Editing a minibinder against a DUF4325 domain-containing protein

The target was a DUF4325 domain-containing protein from Fructobacillus.

Target sequence: MTKTINLSFGPNTYGLAGVTEGKETFKKQVEPLITQEMLNSTAPITIQFPDSIVIIGISFWDGFSEELINTVGYDGIAERIHFVTSSERLTQELYDYMI

Starting binder: NRLRKNLKKRFIQYVMGNPEFPPVLKVFIKGALNFLDKTAKEAPKLLKDAEKKVLEGLEKLKKKAEKEGDETTQKNVLILVTIVPDFVAVKQRQ

Folding the sequences together gives this model.
């Protein structure tokens, strides 16, 4: 069964920036929902950004992805983690940031 | 990586390809990112001061949009307020 984690931000938030903000978003909204059973599984995990977010800064991604990699491993991001955003272009940018 | 090296071009392309950005914001941000990029290369100790001046310019544009009731421009300024510090943070790490 695919697990979907829906991220939330404040009502006037259209872009994400800041290494600390990225780390805190992962630790507050993603990490508590990832179980050891999920980590031992091959099931995909979907991380969904709200449609209001139209740009994700590299600094936010740096903080968020550092914590994500520590949790699921670098190859885990490419193979198990599915990002959903407001557009295909933004989603592709997240995958492009990983390299 | 190469995406980080081309950050200025990426942000300019995003703004220029978005029809909701009025011409005044497109002109402003193109000039602002060029200014910040040049400052980072030629006078890096002044980069935070340059960032502050850009953000002050965006605040003036937002206040003008508020006075005119232009909610679309207000939203778009908030997007640019995100882009500018992210650009500066990346340049400081290079």

However plausible they look, the structures and binding effects described here were all computed rather than measured.

The first mutant carried R10L, K75I and R93L, and its predicted affinity was reduced relative to the starting design, which remained the incumbent (the best design so far). Each edit replaced a positive charge on helix 1 or helix 4 with a hydrophobic side chain. Neither design could be placed reliably on the target, so contacts could not explain the drop.

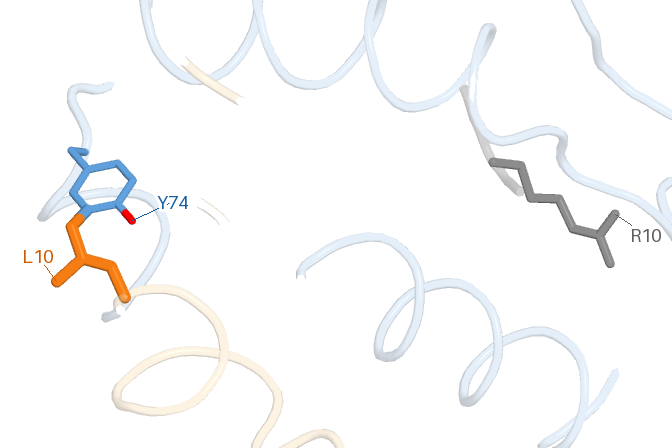
R10L near target Y74, with the old binder overlaid on the new pose, the old side chain in gray, the new one in orange and the target in blue. Only one of the repeated predictions is pictured each time, with dashes for its possible hydrogen bonds; a bond that most other predictions lack is treated as absent in the text.

Given N1S, F11S and K53L, the next mutant was expected to fall short of the incumbent in binding. Its placement was also uncertain. Serine at binder position 11 may have weakened helix 1, but that edit was not tested alone.

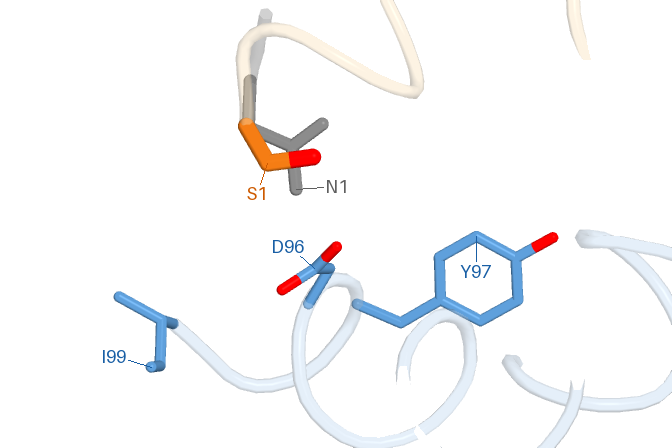
N1S with target D96, Y97 and I99.

Following Y14T in the binder, the target was predicted to be bound worse than by the incumbent. Again there were no dependable contacts to compare. Threonine lacks the aromatic surface of tyrosine and its beta-branching suits helices poorly, either of which could have mattered in helix 1.

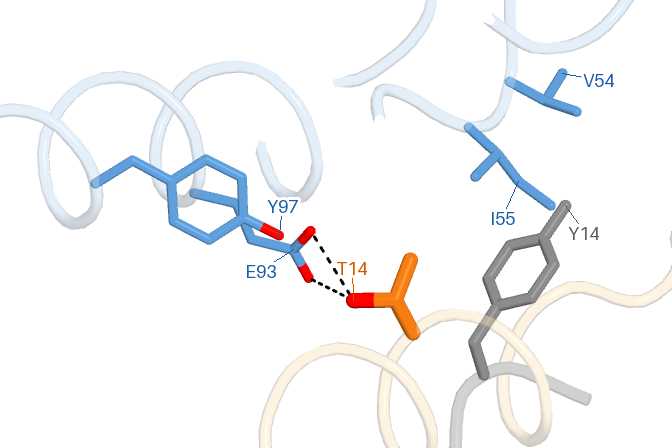
Binder Y14T with target V54, I55, E93 and Y97.

Together, A43G, V81I and A89D raised predicted binding, and this mutant became the incumbent. It had a defined binding mode, in which binder D89 on helix 4 hydrogen-bonded to target S59. A carboxylate can accept a hydrogen bond from serine, which alanine's methyl group cannot. Binder G43, in a loop, and I81, on helix 4, made no lasting target contact, but they may have helped through the fold, so the credit belonged to the set.

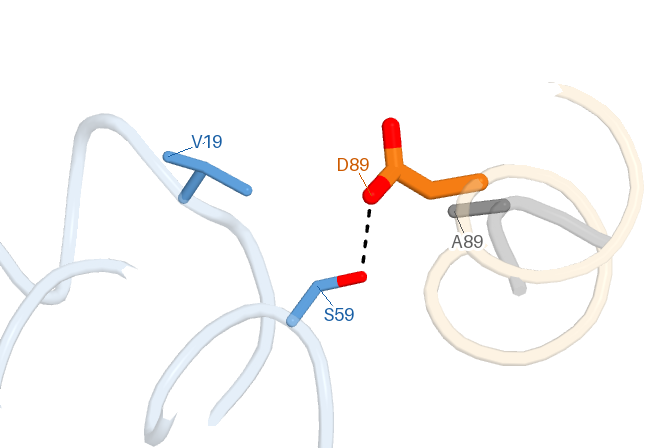
A89D with target V19 and S59.

Predicted affinity after L3M, R10M and R93Y was sharply reduced. In the incumbent, binder L3 on helix 1 lay against target E93, D96 and Y97, while binder R10 and R93 formed salt bridges with target E93 and D62, respectively. The mutant had no settled placement, plausibly because neutral methionine and tyrosine could not replace those charge pairs.

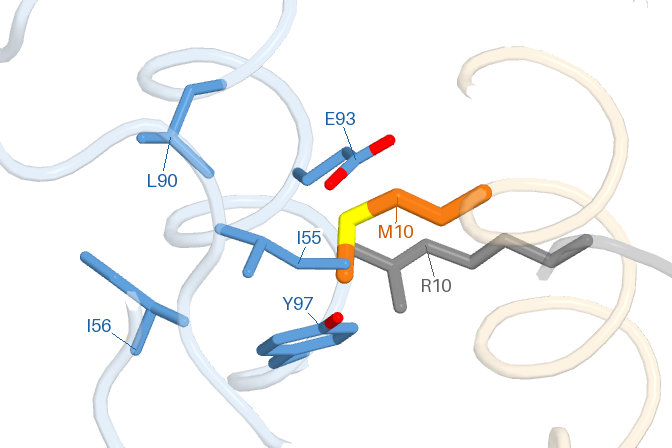
R10M overlaid on the earlier pose, with target I55, I56, L90, E93 and Y97.

With R4Y, K75F and T82N, the mutant was expected to bind far more weakly than the incumbent. Binder R4 on helix 1 had touched target I58 and paired with D62. On helix 4, K75 had rested on target Y14, and T82 on the target's G15, L16 and A17 loop. The binding mode became uncertain, perhaps through the lost charge pair or the more polar asparagine facing that loop.

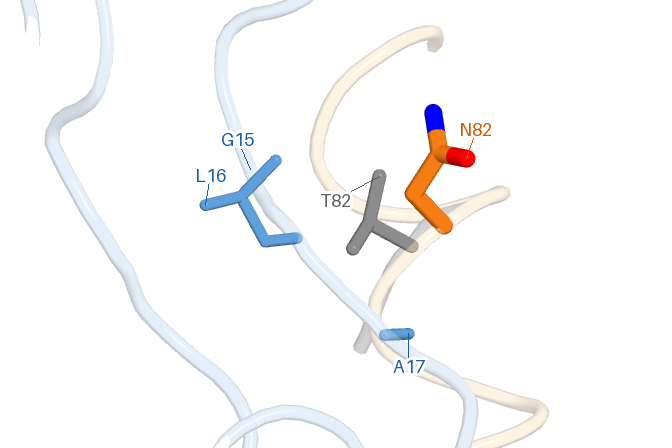
T82N overlaid on the earlier pose, with target G15, L16 and A17.

Following L78Y, I79Q and T82I, the target was predicted to be bound much less well. Binder L78 and I79 had both leaned on target Y14, with I79 also reaching V54, and T82 had met the adjoining target loop. No reliable arrangement remained. Glutamine's amide seemed a poor match for that hydrophobic patch, though the added bulk at 78 and 82 could also have hurt.

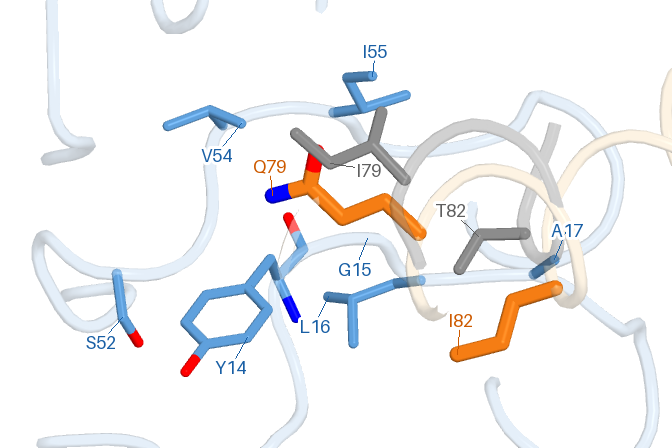
I79Q and T82I with target Y14, G15, L16, A17, S52, V54 and I55.

The combination of R4V, T82Y and D89H lowered predicted binding greatly. It removed the binder's salt bridge to target D62, replaced the aspartate that bonded to target S59, and put a large ring where threonine had fitted against target G15, L16 and A17. Crowding and lost polar pairing were both possible reasons why the mutant could not be placed with confidence.

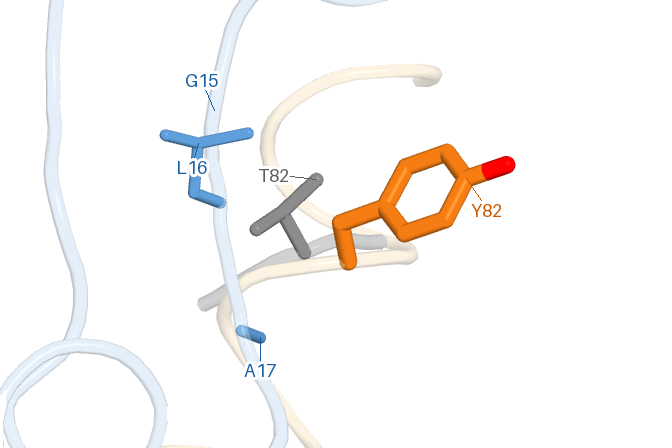
T82Y overlaid on the earlier pose, with target G15, L16 and A17.

Computed affinity after L3R, K75R and I83K was much reduced. Binder I83 on helix 4 had made a hydrophobic contact with target I55, where a charged lysine would probably be costly to bury. The other edits changed residues touching target Y97 and Y14, so the loss of a clear binding mode could not be pinned on I83K.

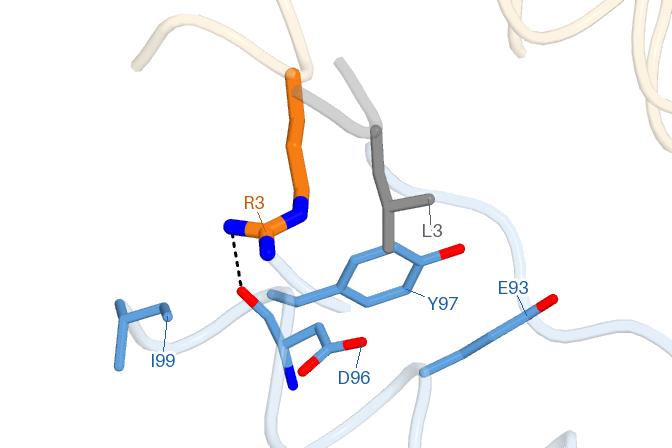
L3R with target E93, D96, Y97 and I99.

Given R2K alone, the mutant was expected to roughly equal the incumbent in binding, and the edit was not kept. Neither side chain at this helix 1 position engaged the target consistently, and the positive charge was preserved.

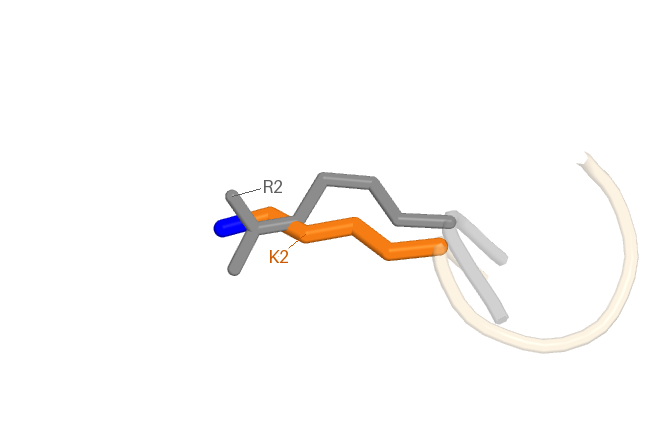
R2K, with no target residue close enough to draw.

After R10I, K75Y and D89T, the target was predicted to be bound far worse than by the incumbent. Isoleucine could not reproduce the salt bridge to target E93, tyrosine changed the shape offered to target Y14, and threonine may have been too short to reach target S59. These remained inferences, since the mutant's position on the target was unresolved.

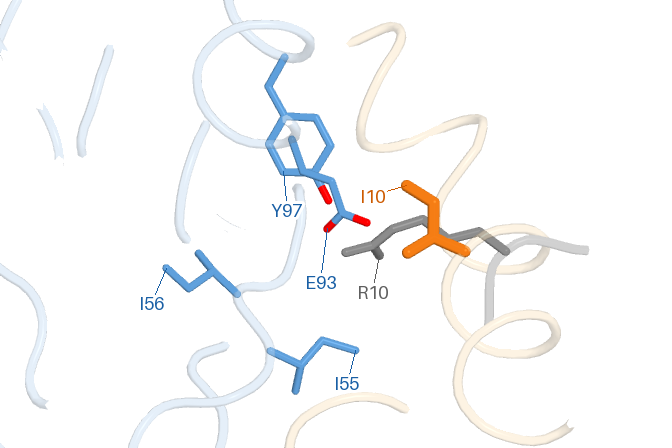
R10I overlaid on the earlier pose, with target I55, I56, E93 and Y97.

On its own, L78F lowered predicted binding. Binder L78 had sat against target Y14, and with phenylalanine the complex was no longer well defined. An aromatic ring can pair well with tyrosine, but this spot apparently preferred the size or shape of leucine.

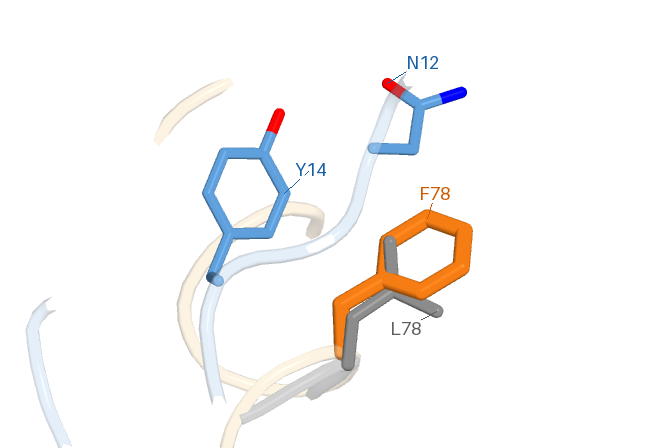
L78F with target N12 and Y14.

Modelled affinity after R10W, Y14V and D89N was greatly reduced. Binder Y14 had only grazed target V54, whereas R10 had paired with target E93 and D89 had bonded to target S59. The mutant lacked a trustworthy placement. Asparagine can still hydrogen-bond, so the lost salt bridge was a natural suspect, although no edit was isolated.

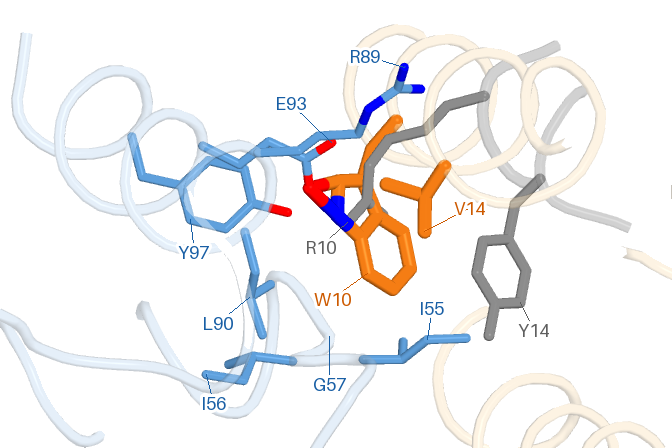
Binder R10W and Y14V with target I55, I56, G57, R89, L90, E93 and Y97.

Given L7V, D86S and R93N, binding was expected to fall far short of the incumbent's. Binder D86 on helix 4 had nestled against target A17, G57 and S59, hydrogen-bonding to the backbone of I58 and S59 and to the S59 side chain. Aspartate suits such a site at the start of a helix, where backbone NH groups need partners. Binder L7 had touched target I58, and R93 had engaged target S59 and D62. Shortening these side chains and removing the charges probably undid that network, and no clear binding mode survived.

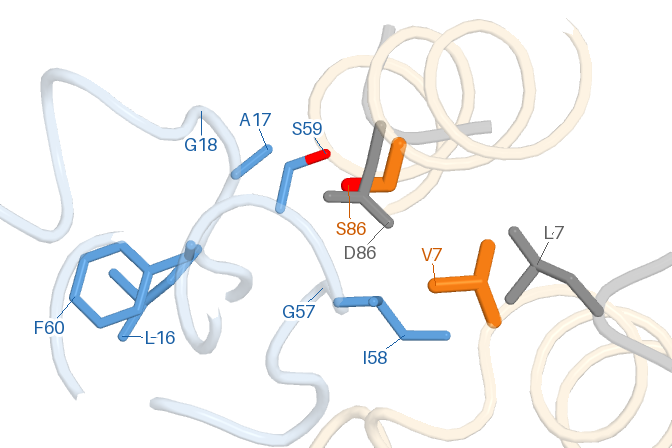
D86S and L7V overlaid on the earlier pose, with target L16, A17, G18, G57, I58, S59 and F60.

Following L3F, the target was predicted to be bound about as well as by the incumbent, which stayed in place. Phenylalanine lay against target E93, D96 and Y97 just as leucine had, suggesting that this partly acidic surface had room for a ring but offered little reward for it.

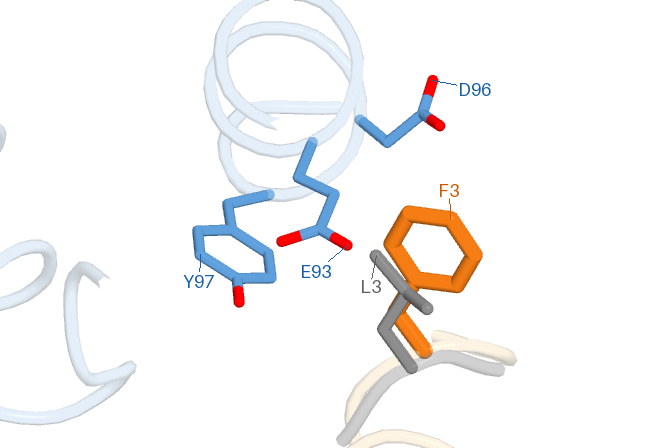
L3F with target E93, D96 and Y97.

Together, L3A, K64E and P85K raised predicted binding, and all were carried forward. Binder A3 gave up leucine's contacts, position 64 on helix 3 still had no steady target partner, and K85 just brushed target A17. Elsewhere, binder T82 traded target A17 for I55, D89 gained a hydrogen bond to the backbone of target V19, and R4 let go of target I58 and D62. Removing a proline from helix 4, right beside D86, may have steadied that helix, but P85K was not tested separately.

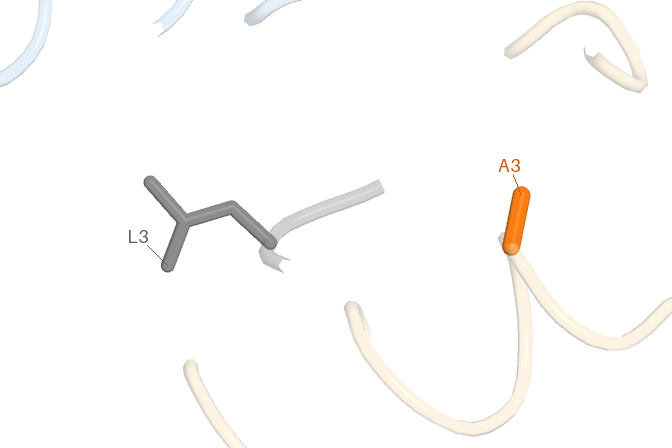
L3A, with the old binder overlaid on the new pose and no target residue close enough to draw.

Predicted affinity after N76L was greatly improved, making this mutant the incumbent. Neither asparagine nor leucine at this helix 4 position held a target contact, so the effect appeared indirect. Binder A3 now met target Y97 and R4 recovered target I58 and D62, while binder F11, T82 and I83 all lost touch with target I55. That exchange did not obviously explain so large a gain. Leucine favors helices much more than asparagine does, and it may have improved the binder's own packing.

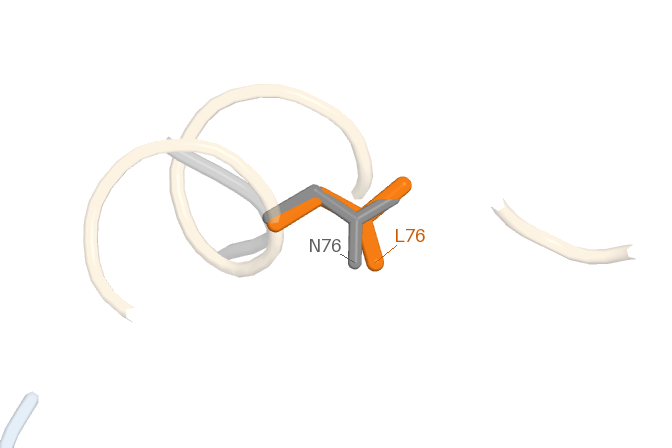
N76L, with no target residue close enough to draw.

With N1F, R10K and I79P, the mutant was expected to bind far less well than the incumbent. Binder N1 had hydrogen-bonded to the backbone of target Y97 and I99, R10 had paired with target E93, and I79 had covered target Y14 and V54. The placement became unreliable. Lysine kept the charge with less reach, phenylalanine lacked asparagine's amide, and proline probably distorted helix 4, so any of them could have contributed.

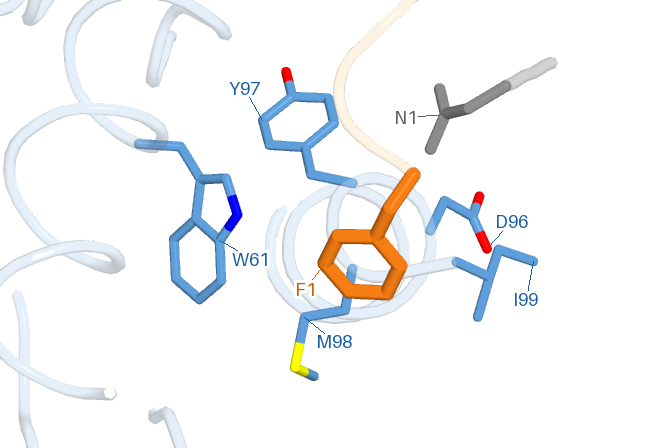
N1F overlaid on the earlier pose, with target W61, D96, Y97, M98 and I99.

The best design overall carried L3A, A43G, K64E, N76L, V81I, P85K and A89D. It was predicted to bind far better than the start, with a confidently modelled interface.

Final binder: NRARKNLKKRFIQYVMGNPEFPPVLKVFIKGALNFLDKTAKEGPKLLKDAEKKVLEGLEKLKKEAEKEGDETTQKLVLILITIVKDFVDVKQRQ

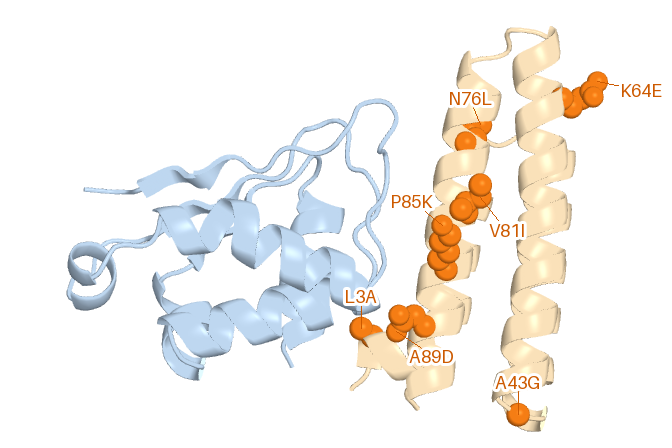
The final complex, with the target in pale blue, the binder in pale orange and the side chains that differ from the start as orange spheres.

The predictions favored a binder that presented helices 1 and 4 to the target. At the polar center, binder D86 supplied a short carboxylate to target I58 and S59, with D89 also against S59. Around it, long positive side chains met the target's acids: binder R4 and R93 paired with target D62, and binder R10 with target E93. Binder N1 added hydrogen bonds to the backbone at the target's C-terminus.

For packing, the models favored aliphatic surface from binder K75, L78 and I79 around target Y14, and from binder L7 and V90 against target I58. A compact T82 fitted target G15 and L16, while the binder's aromatic Y14 lay against target I55 and R89. Position 3 was permissive, accommodating leucine, phenylalanine or, alongside other edits, alanine.

The predictions argued against phenylalanine at binder position 78 and, in the starting design, threonine at 14. Less certainly, because those edits came in groups, they argued against removing the interface charges, enlarging T82, or making I79 or I83 polar. They also favored attention to residues with no direct target contact, above all the helix-friendly leucine at 76, which gave the largest predicted gain.